The target is a bacterial ferrous iron transporter FeoA-like domain-containing protein.

Target sequence: MADESDTESRFQALPGRPISGPTATLASTRIGRGGRVHDVRGEDAISLRLLEMGLTPGVPVRVVAQAPLGDPLEVEVRGYRLSIRRAEAARVAVDPD

Starting antibody Fv, with VH and VL each numbered sequentially: VH: QVQLQESGPGLVKPSETLSLTCTVSGFSVSDYTWHWVRQAPGKGLEWLGVILSLDQTHYNTPFTSRLTISVDTSKNQFSLKLSSVTAADTAVYYCARMRQEYFDHWGQGTLVTVSS VL: EIVLTQSPDFQSVTPKEKVTITCRASQSVENLLHWYQQKPDQSPKLLIKHVSTLESGIPSRFSGSGSGTDFTLTINSLEAEDAATYYCQQDDNAPHTFGQGTKLEIK

This is the structural model for those sequences.
């Protein structure tokens, strides 16, 4: 029998393990387009930092630009401008607008 | 236990720079995003800005030309500098941690008065 | 910028009564709306996150509801220690904004 902390973890502790979800990511989003974050995939320090920077489920995101060589991307997250690598953006599943 | 503690001068002259430091205990300053919020006497709360990482900050629009937020990882601190202050900048200044989505820890606040 | 308008600005209340505070957003913030309690001369304290989830250690007499633009904080059977100013806050979009506050005083 799972204790109470295990129960809470099971409902919220599995970012980056899709139960069901879109195949679109922030990396596959065209400049000028966006949506809302579905989840952040992965369980490592990179994924945790994406969550702590505000890429959490439900928040609005949009790709606003990319560097001249195509990486990194400039994105807008909750109105914040962030520069993130395409490899990092690929971890962010997006529900398109 | 997480503790946030603001420190700095309580009195600043007009046109000078307001400078505050928040000392973080219980967590590494590198692991979270760190915010400054102020409250003028008898007024509500006003978000000033955030440091998201060592070199990524975002400031509320009225402050973009005057505000600098920085972090010192060796001291586990983050700081606020607000230049060209006026009486309108008199407020209690809070440092706060946003845990991904909401402010779950606040410092005690420090009153800064801008006066001749 | 998203404006949050609370109602009422001030309310004088009797212990054990039910108290309702509203927060209206100028545009949808989905469920990205949180409530804070601030007692005199103290810093704000997180009360409710994501509209309706109580922060650890918050008494069950506090509850929250709503979505989109209209949100409510309810205190079911007010206690004297609940005299404070209450703020809603959104994190859907920067700048993060707070409501103007609702001050509750004990009669």
């Amino acid at each position: 029998m799972a204790d109470e902390s295990d129960t809470e973890s099971r409902f919220q502790a599995l970012p980056g393990r899709p139960i069901s979800g879109p195949t679109a990511t922030l990396a596959s989003t065209r400049i000028g387009r966006g949506g809302r974050v579905h989840d952040v995939r992965g369980e490592d320090a990179i994924s945790l930092r994406l969550l702590e920077m505000g890429l959490t489920p439900g928040v609005p995101v949009r790709v606003v630009a990319q560097a001249p060589l195509g990486d990194p991307l400039e994105v807008e997250v909750r109105g914040y401008r962030l520069s993130i690598r395409r490899a990092e953006a690929a971890r962010v599943a997006v529900d398109p607008d | 236990q997480v503790q946030l503690q603001e420190s700095g001068p309580g009195l600043v002259k007009p046109s000078e720079t307001l400078s505050l430091t928040c000392t973080v205990s219980g967590f590494s300053v590198s692991d979270y995003t760190w915010h400054w919020v102020r409250q003028a006497p008898g007024k509500g709360l006003e978000w000033l800005g955030v440091i998201l990482s060592l070199d990524q900050t975002h400031y509320n629009t009225p402050f973009t030309s005057r505000l600098t937020i920085s972090v010192d990882t060796s001291k586990n601190q983050f700081s606020l500098k607000l230049s060209s202050v006026t009486a309108a900048d008199t407020a209690v200044y809070y440092c706060a941690r946003m845990r991904q989505e909401y402010f779950d820890h606040w410092g005690q606040g420090t009153l800064v008065t801008v006066s001749s | 910028e998203i404006v949050l308008t609370q109602s009422p600005d001030f309310q004088s209340v009797t212990p054990k009564e039910k108290v309702t505070i509203t927060c209206r957003a100028s545009q949808s913030v989905e469920n990205l709306l949180h409530w804070y309690q601030q007692k005199p001369d103290q810093s704000p304290k997180l009360l409710i996150k994501h509209v309706s989830t109580l922060e650890s250690g918050i008494p069950s007499r506090f509850s929250g509801s709503g979505s989109g633009t209209d949100f409510t904080l309810t205190i079911n059977s007010l206690e004297a220690e609940d005299a404070a100013t209450y703020y809603c806050q959104q994190d859907d979009n920067a700048p993060h904004t707070f409501g103007q506050g609702t001050k509750l005083e004990i009669k």

Every structure here is computed and every effect comes from comparing predicted interfaces; nothing is measured.

## VH Thr33Ser

If you make VH Thr33Ser in the starting design, which serves as the first baseline, predicted binding goes down. This CDR-H1 threonine rests against target Met53. Serine keeps the hydroxyl but lacks the methyl group, and the variant has no reliably modelled position on the target. The methyl probably supplies a nonpolar surface that suits methionine, and threonine stays.

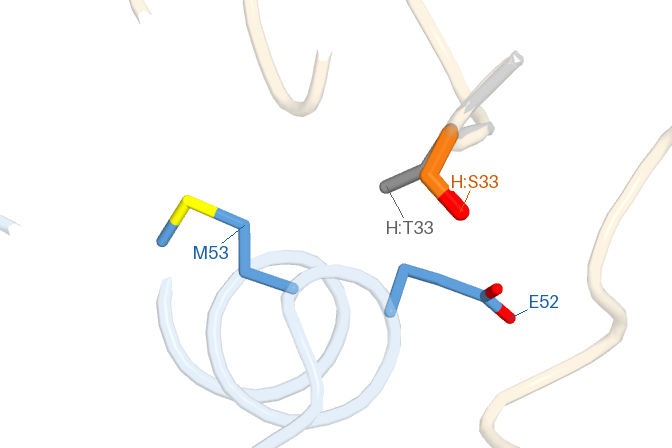
VH Thr33Ser, laid onto the baseline pose near target Glu52 and Met53, with the old side chain gray, the new one orange and target residues blue. Throughout, dashed lines are the polar contacts of just the one model drawn; the text follows the consensus of the predictions, so the two can differ.

## VH Tyr32Phe

The predicted interaction between the target and the VH Tyr32Phe variant suffers badly. In the baseline, this CDR-H1 tyrosine lies against target Glu52; with phenylalanine, the arrangement of the complex becomes uncertain. Only a hydroxyl is removed, so a polar ring tip may be preferred beside the carboxylate, although no hydrogen bond is seen. The mutation is dropped.

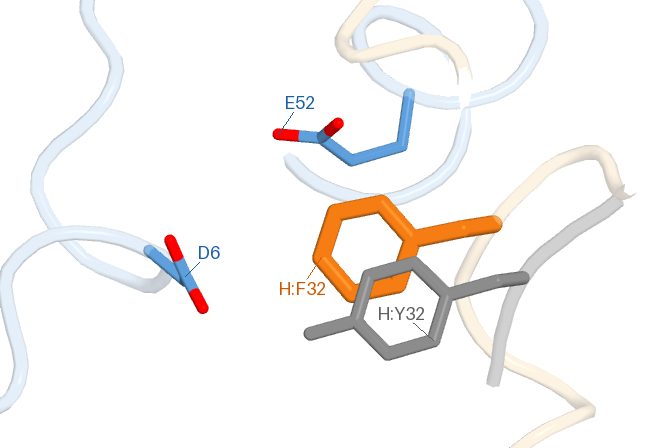
VH Tyr32Phe with target Asp6 and Glu52.

## VH Glu101Ser

Next is VH Glu101Ser, and the result is predicted to be a far looser binder than the baseline. The glutamate, in CDR-H3, both touches target Thr56 and hydrogen-bonds to it. The serine variant cannot be placed with confidence. Serine can form hydrogen bonds too, but it may be too short to reach this target loop. The baseline keeps glutamate.

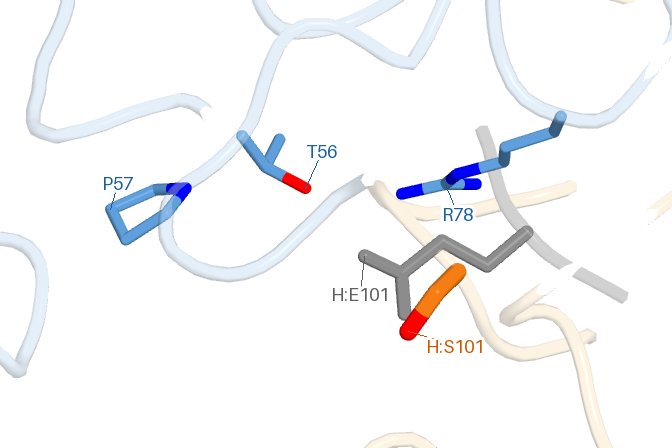
VH Glu101Ser with target Thr56, Pro57 and Arg78.

## VH Ser53Phe

VH Ser53Phe leaves predicted binding about as it is. The CDR-H2 serine has no consistent partner, whereas phenylalanine reaches Arg49 and Met53 on a target helix. An aromatic ring is a reasonable match for methionine and for the aliphatic stem of arginine, yet the added contacts bring no clear advantage here. The mutation is not carried forward.

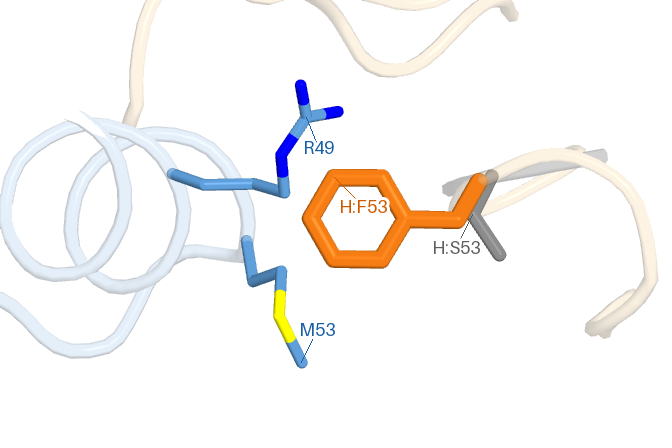
VH Ser53Phe with target Arg49 and Met53.

## VH Asp31Glu

VH Asp31Glu seems to hurt modelled binding severely. The CDR-H1 aspartate only grazes target Glu52, and glutamate carries the same charge on a chain one methylene longer. Even so, no dependable complex emerges. So faint a contact does not explain so large a loss. Aspartate is retained.

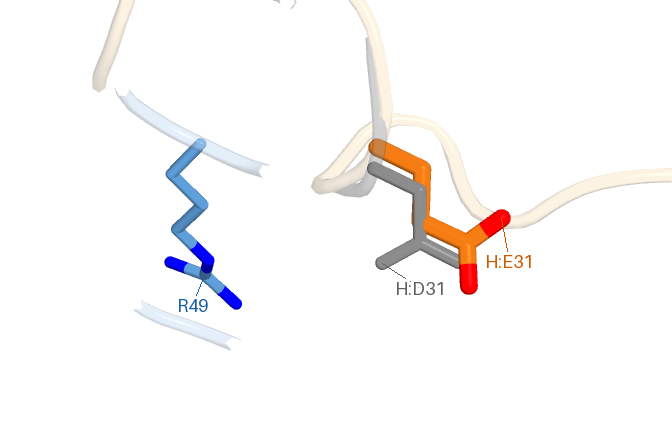
VH Asp31Glu, laid onto the baseline pose, with target Arg49.

## VH Leu52Lys

If you introduce VH Leu52Lys, computed binding falls steeply. From CDR-H2, the leucine nestles against Tyr80 and Leu82 on a target strand. The lysine variant has no well-defined binding mode, plausibly because it brings a charged amine, which is costly to strip of water, onto a hydrophobic patch. Leucine stays.

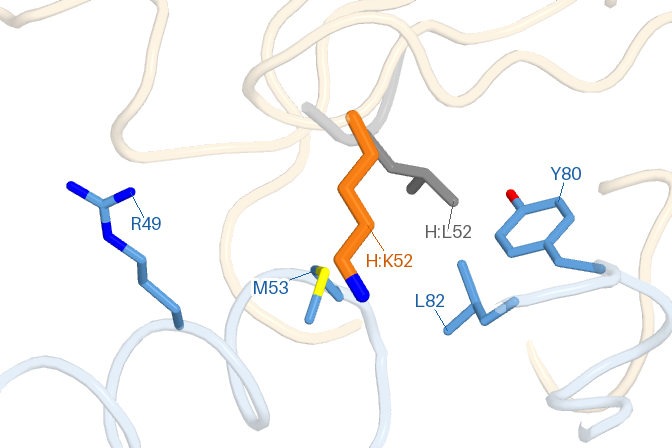
VH Leu52Lys, laid onto the baseline pose, with target Arg49, Met53, Tyr80 and Leu82.

## VH Glu101Gln

The modelled interaction with the target benefits from VH Glu101Gln. Glutamine preserves the packing and the hydrogen bond that glutamate makes with target Thr56. As the binder shifts its pose, the new side chain also meets target Phe11 and hydrogen-bonds to the backbone of target Pro57.

The two side chains have similar reach, but the neutral amide can donate a hydrogen bond to a backbone carbonyl, which a carboxylate cannot. That ability, or the loss of charge near a nonpolar surface, may account for the gain. This variant becomes the baseline.

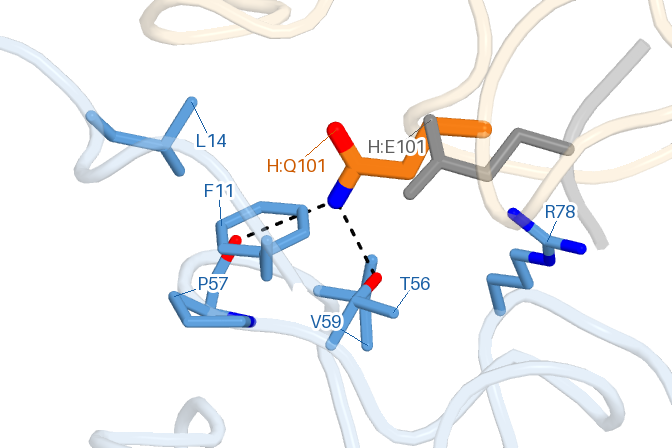
VH Glu101Gln with target Phe11, Leu14, Thr56, Pro57, Val59 and Arg78.

## VH Thr33Ala

With VH Thr33Ala, the antibody is expected to bind far more loosely than the new baseline. The threonine now only brushes target Glu52, yet alanine leaves the complex poorly defined. Since serine also fares worse here, the branched side chain may help shape CDR-H1; its direct contact is too slight to explain the result. Threonine is kept.

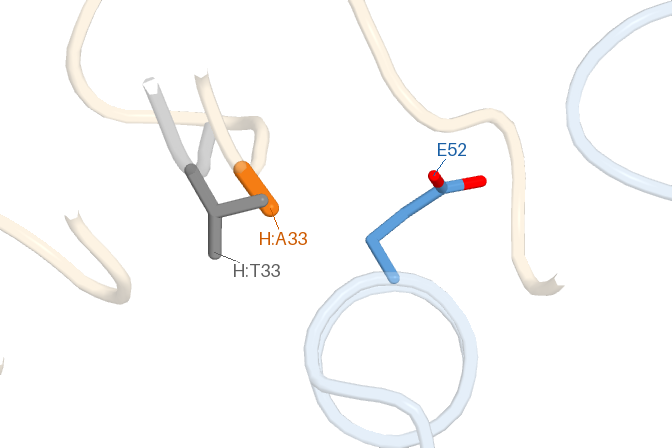
VH Thr33Ala with target Glu52.

## VH Arg97Gly

What VH Arg97Gly does to predicted binding is weaken it greatly. The arginine sits at the base of CDR-H3 and makes no lasting contact with the target, but the glycine variant yields no trustworthy pose. The effect is presumably indirect: replacing a large residue with the most flexible one could loosen the loop. The baseline stands.

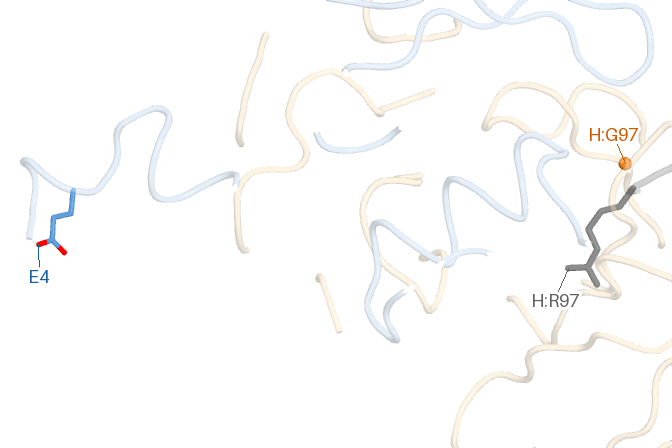
VH Arg97Gly with target Glu4.

## VL Leu32Tyr

VL Leu32Tyr appears very damaging to computed binding. This CDR-L1 leucine fits against target Leu14 and Val59, one aliphatic group meeting others. With tyrosine, the binder's placement is unresolved. A longer, rigid ring ending in a hydroxyl may be too bulky or too polar for the patch, and leucine remains.

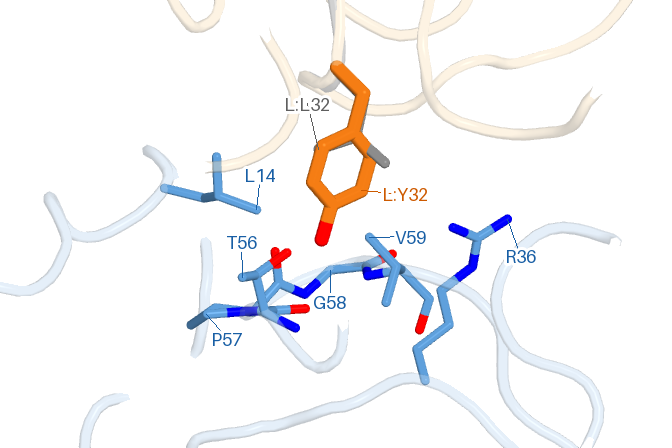
VL Leu32Tyr, laid onto the baseline pose, with target residues including Leu14, Arg36 and Val59.

## VH Leu54Trp

If you make VH Leu54Trp, expected binding drops sharply. The CDR-H2 leucine has no regular partner on the target, and the tryptophan variant gives no convincing complex, so the contacts offer no explanation. The large indole might crowd the interface or disturb its own loop. The mutation is set aside.

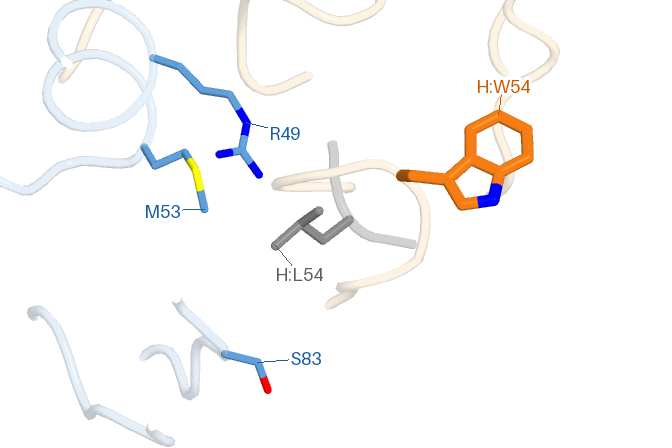
VH Leu54Trp with target Arg49, Met53 and Ser83.

## VH Ser53Phe alongside Gln101

The predicted interaction benefits when VH Ser53Phe is made in the baseline carrying VH Gln101. Serine scarcely reaches target Met53, while phenylalanine lies across Arg49, Glu52 and Met53 of the target helix.

The pose shifts as well. VH Gln56 gains packing against target Ser83, VH His58 meets target Leu82, and VL Asp92 forms a salt bridge with target Arg78. In exchange, VH Tyr32, Leu52 and Gln100 lose their packing against target Glu52, Tyr80 and Leu51, respectively. The same mutation is neutral in the starting design, so its value apparently depends on VH residue 101, perhaps through the way the binder sits. This variant is the new baseline.

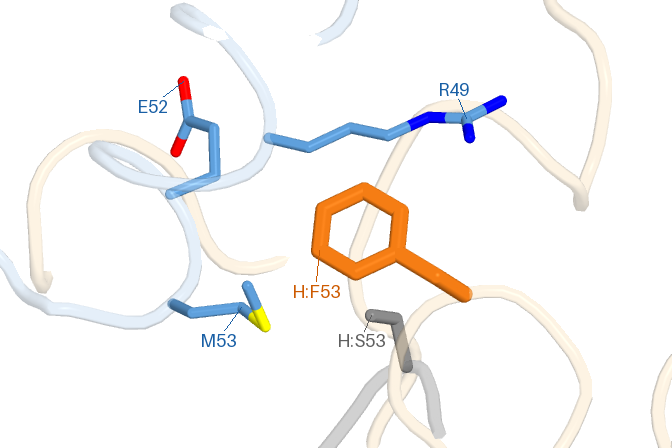
VH Ser53Phe with target Arg49, Glu52 and Met53.

## VL Ala94Ser

VL Ala94Ser gives a binder predicted to be much looser than the baseline. This CDR-L3 alanine makes a backbone-to-backbone hydrogen bond with target Arg78 and tucks against target Gly79 and Tyr80. The serine variant has no secure placement. Where two backbones approach so closely, an added hydroxyl may find neither room nor a partner. Alanine stays.

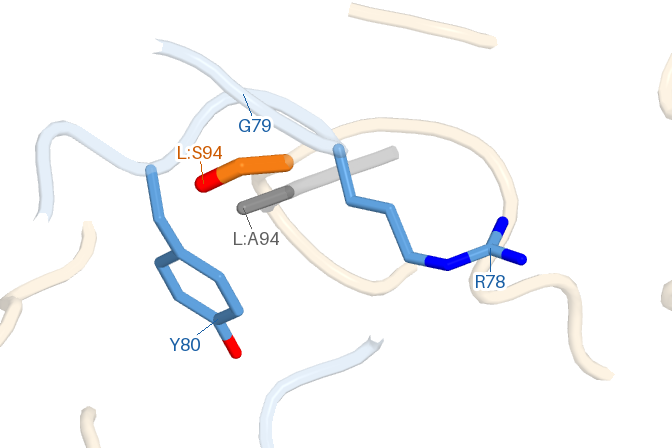
VL Ala94Ser, laid onto the baseline pose, with target Arg78, Gly79 and Tyr80.

## VH Phe53Ala

The effect of VH Phe53Ala is to weaken modelled binding drastically. A methyl group replaces the ring that covers target Arg49, Glu52 and Met53, and the complex is no longer reliably defined. Lost helix packing is a likely cause, though perhaps not the only one, since the small serine does support a pose here. Phenylalanine is retained.

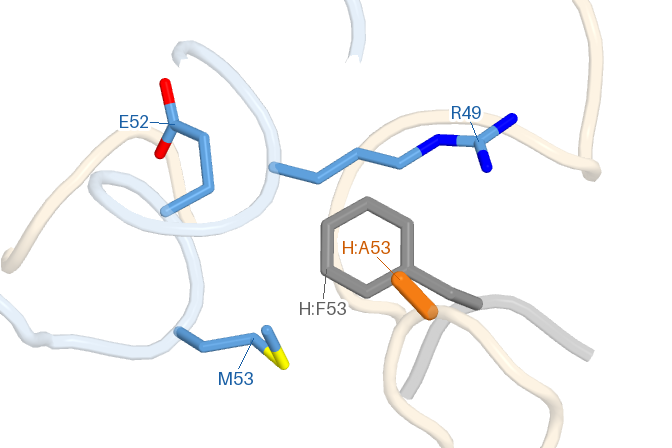
VH Phe53Ala, laid onto the baseline pose, with target Arg49, Glu52 and Met53.

## VL His96Trp

VL His96Trp seems to hurt predicted binding a great deal. The CDR-L3 histidine leans on target Tyr80 and hydrogen-bonds to it, whereas the tryptophan variant settles into no clear arrangement. Tryptophan is also aromatic and can donate a hydrogen bond, but its larger ring probably cannot reproduce the geometry. Histidine is kept.

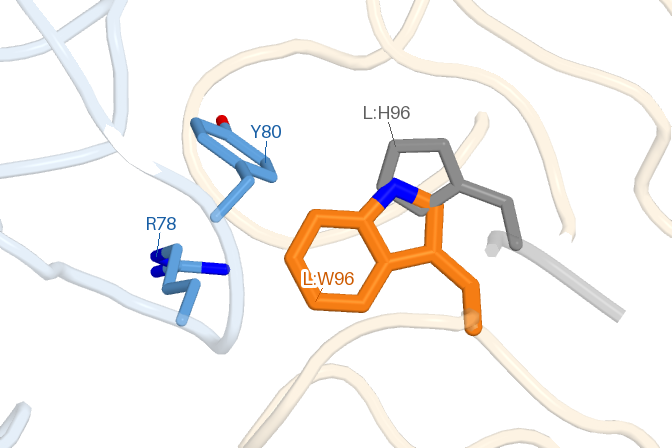
VL His96Trp with target Arg78 and Tyr80.

## VH Gln101Leu

If you make VH Gln101Leu, predicted binding goes up by a large margin. In the current pose, the glutamine rests against target Arg78 and no longer makes its earlier hydrogen bonds. Leucine only skims target Glu52, Gly54, Thr56 and Arg78. Elsewhere, VH Trp47 in the framework gains packing against target Tyr80, and VH Gln56 against target Leu82.

Leucine's light contacts do not by themselves explain the gain. It may keep useful bulk while removing an amide that lacks a target partner, letting the rest of the interface settle. This reading also fits the poor showing of serine and the advantage of glutamine over glutamate. The variant becomes the baseline.

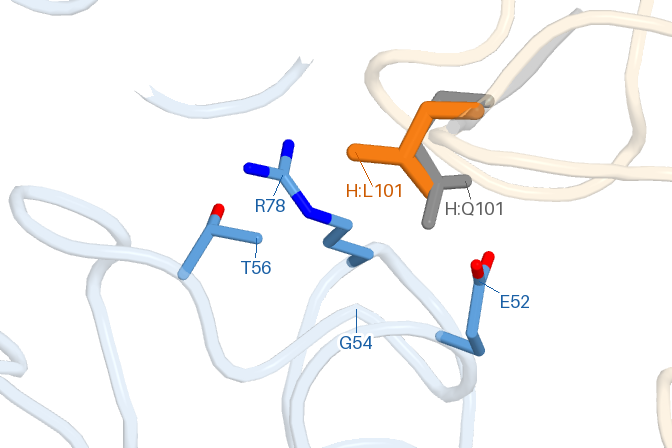
VH Gln101Leu, with the previous binder laid onto the new pose, near target Glu52, Gly54, Thr56 and Arg78.

## VH Tyr102Leu

The computed interaction with the target is essentially unaffected by VH Tyr102Leu. Neither residue at this CDR-H3 position keeps up a contact with the target, which may be why the exchange is tolerated. VL His96 loses its packing against target Tyr80 without evident net cost. The baseline is unchanged.

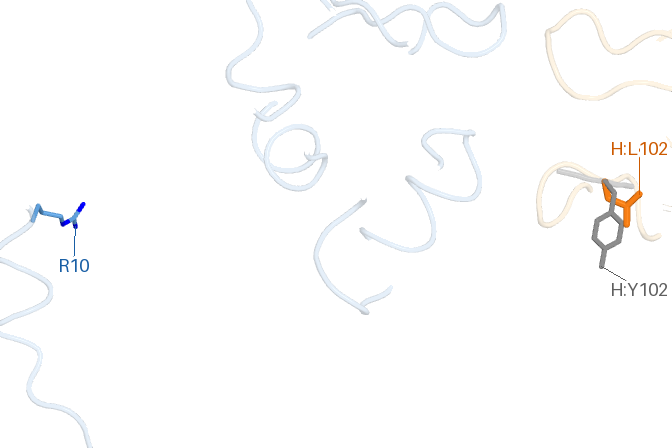
VH Tyr102Leu with target Arg10.

## What the predictions favor

The best design of the series carries VH Ser53Phe and VH Glu101Leu. Its interface is modelled with confidence, and it is predicted to bind far better than the start.

Final sequence: VH: QVQLQESGPGLVKPSETLSLTCTVSGFSVSDYTWHWVRQAPGKGLEWLGVILFLDQTHYNTPFTSRLTISVDTSKNQFSLKLSSVTAADTAVYYCARMRQLYFDHWGQGTLVTVSS VL: EIVLTQSPDFQSVTPKEKVTITCRASQSVENLLHWYQQKPDQSPKLLIKHVSTLESGIPSRFSGSGSGTDFTLTINSLEAEDAATYYCQQDDNAPHTFGQGTKLEIK

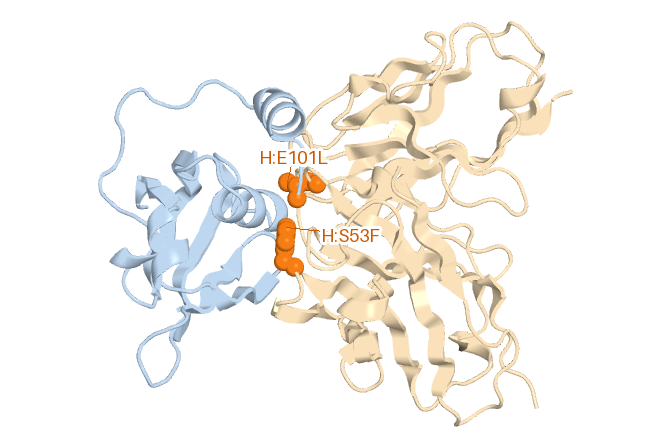
The whole final complex, with the target pale blue, the binder pale orange and the changed side chains, VH Phe53 and Leu101, as orange spheres.

The predictions favor a binder that covers both the target helix bearing Arg49, Glu52 and Met53 and the loop and strand from Arg78 to Ser83. On the helix, the preferred arrangement places an aromatic ring at VH 53, sets nonpolar VH Leu52 against Met53, and hydrogen-bonds the backbone of VH Gln100 to Glu52. Next to it, VH Arg99 pairs with target Asp6. VH 101 does best with a sizeable, uncharged side chain, leucine above all among those tried.

On the strand, target Tyr80 is enclosed by VH Trp47, Val50 and His58, together with a small alanine at VL 94 and a hydrogen-bonding histidine at VL 96. VH Gln56 bonds to the backbone of target Ser83. In the adjoining loop, target Arg78 meets the negative charge of VL Asp92 and the backbone of VL Ala94, while VL Asn93 bonds to the backbone of target Gly79.

The predictions disfavor a positive charge at VH 52, larger rings at VH 54, VL 32 or VL 96, and cutting back VH Thr33, Phe53 or Arg97. Even conservative mutations such as VH Asp31Glu, VH Tyr32Phe and VL Ala94Ser carry large predicted costs, so neither chemical similarity nor sparse contact makes a change safe. A neutral mutation, however, can be worth revisiting once the pose has moved.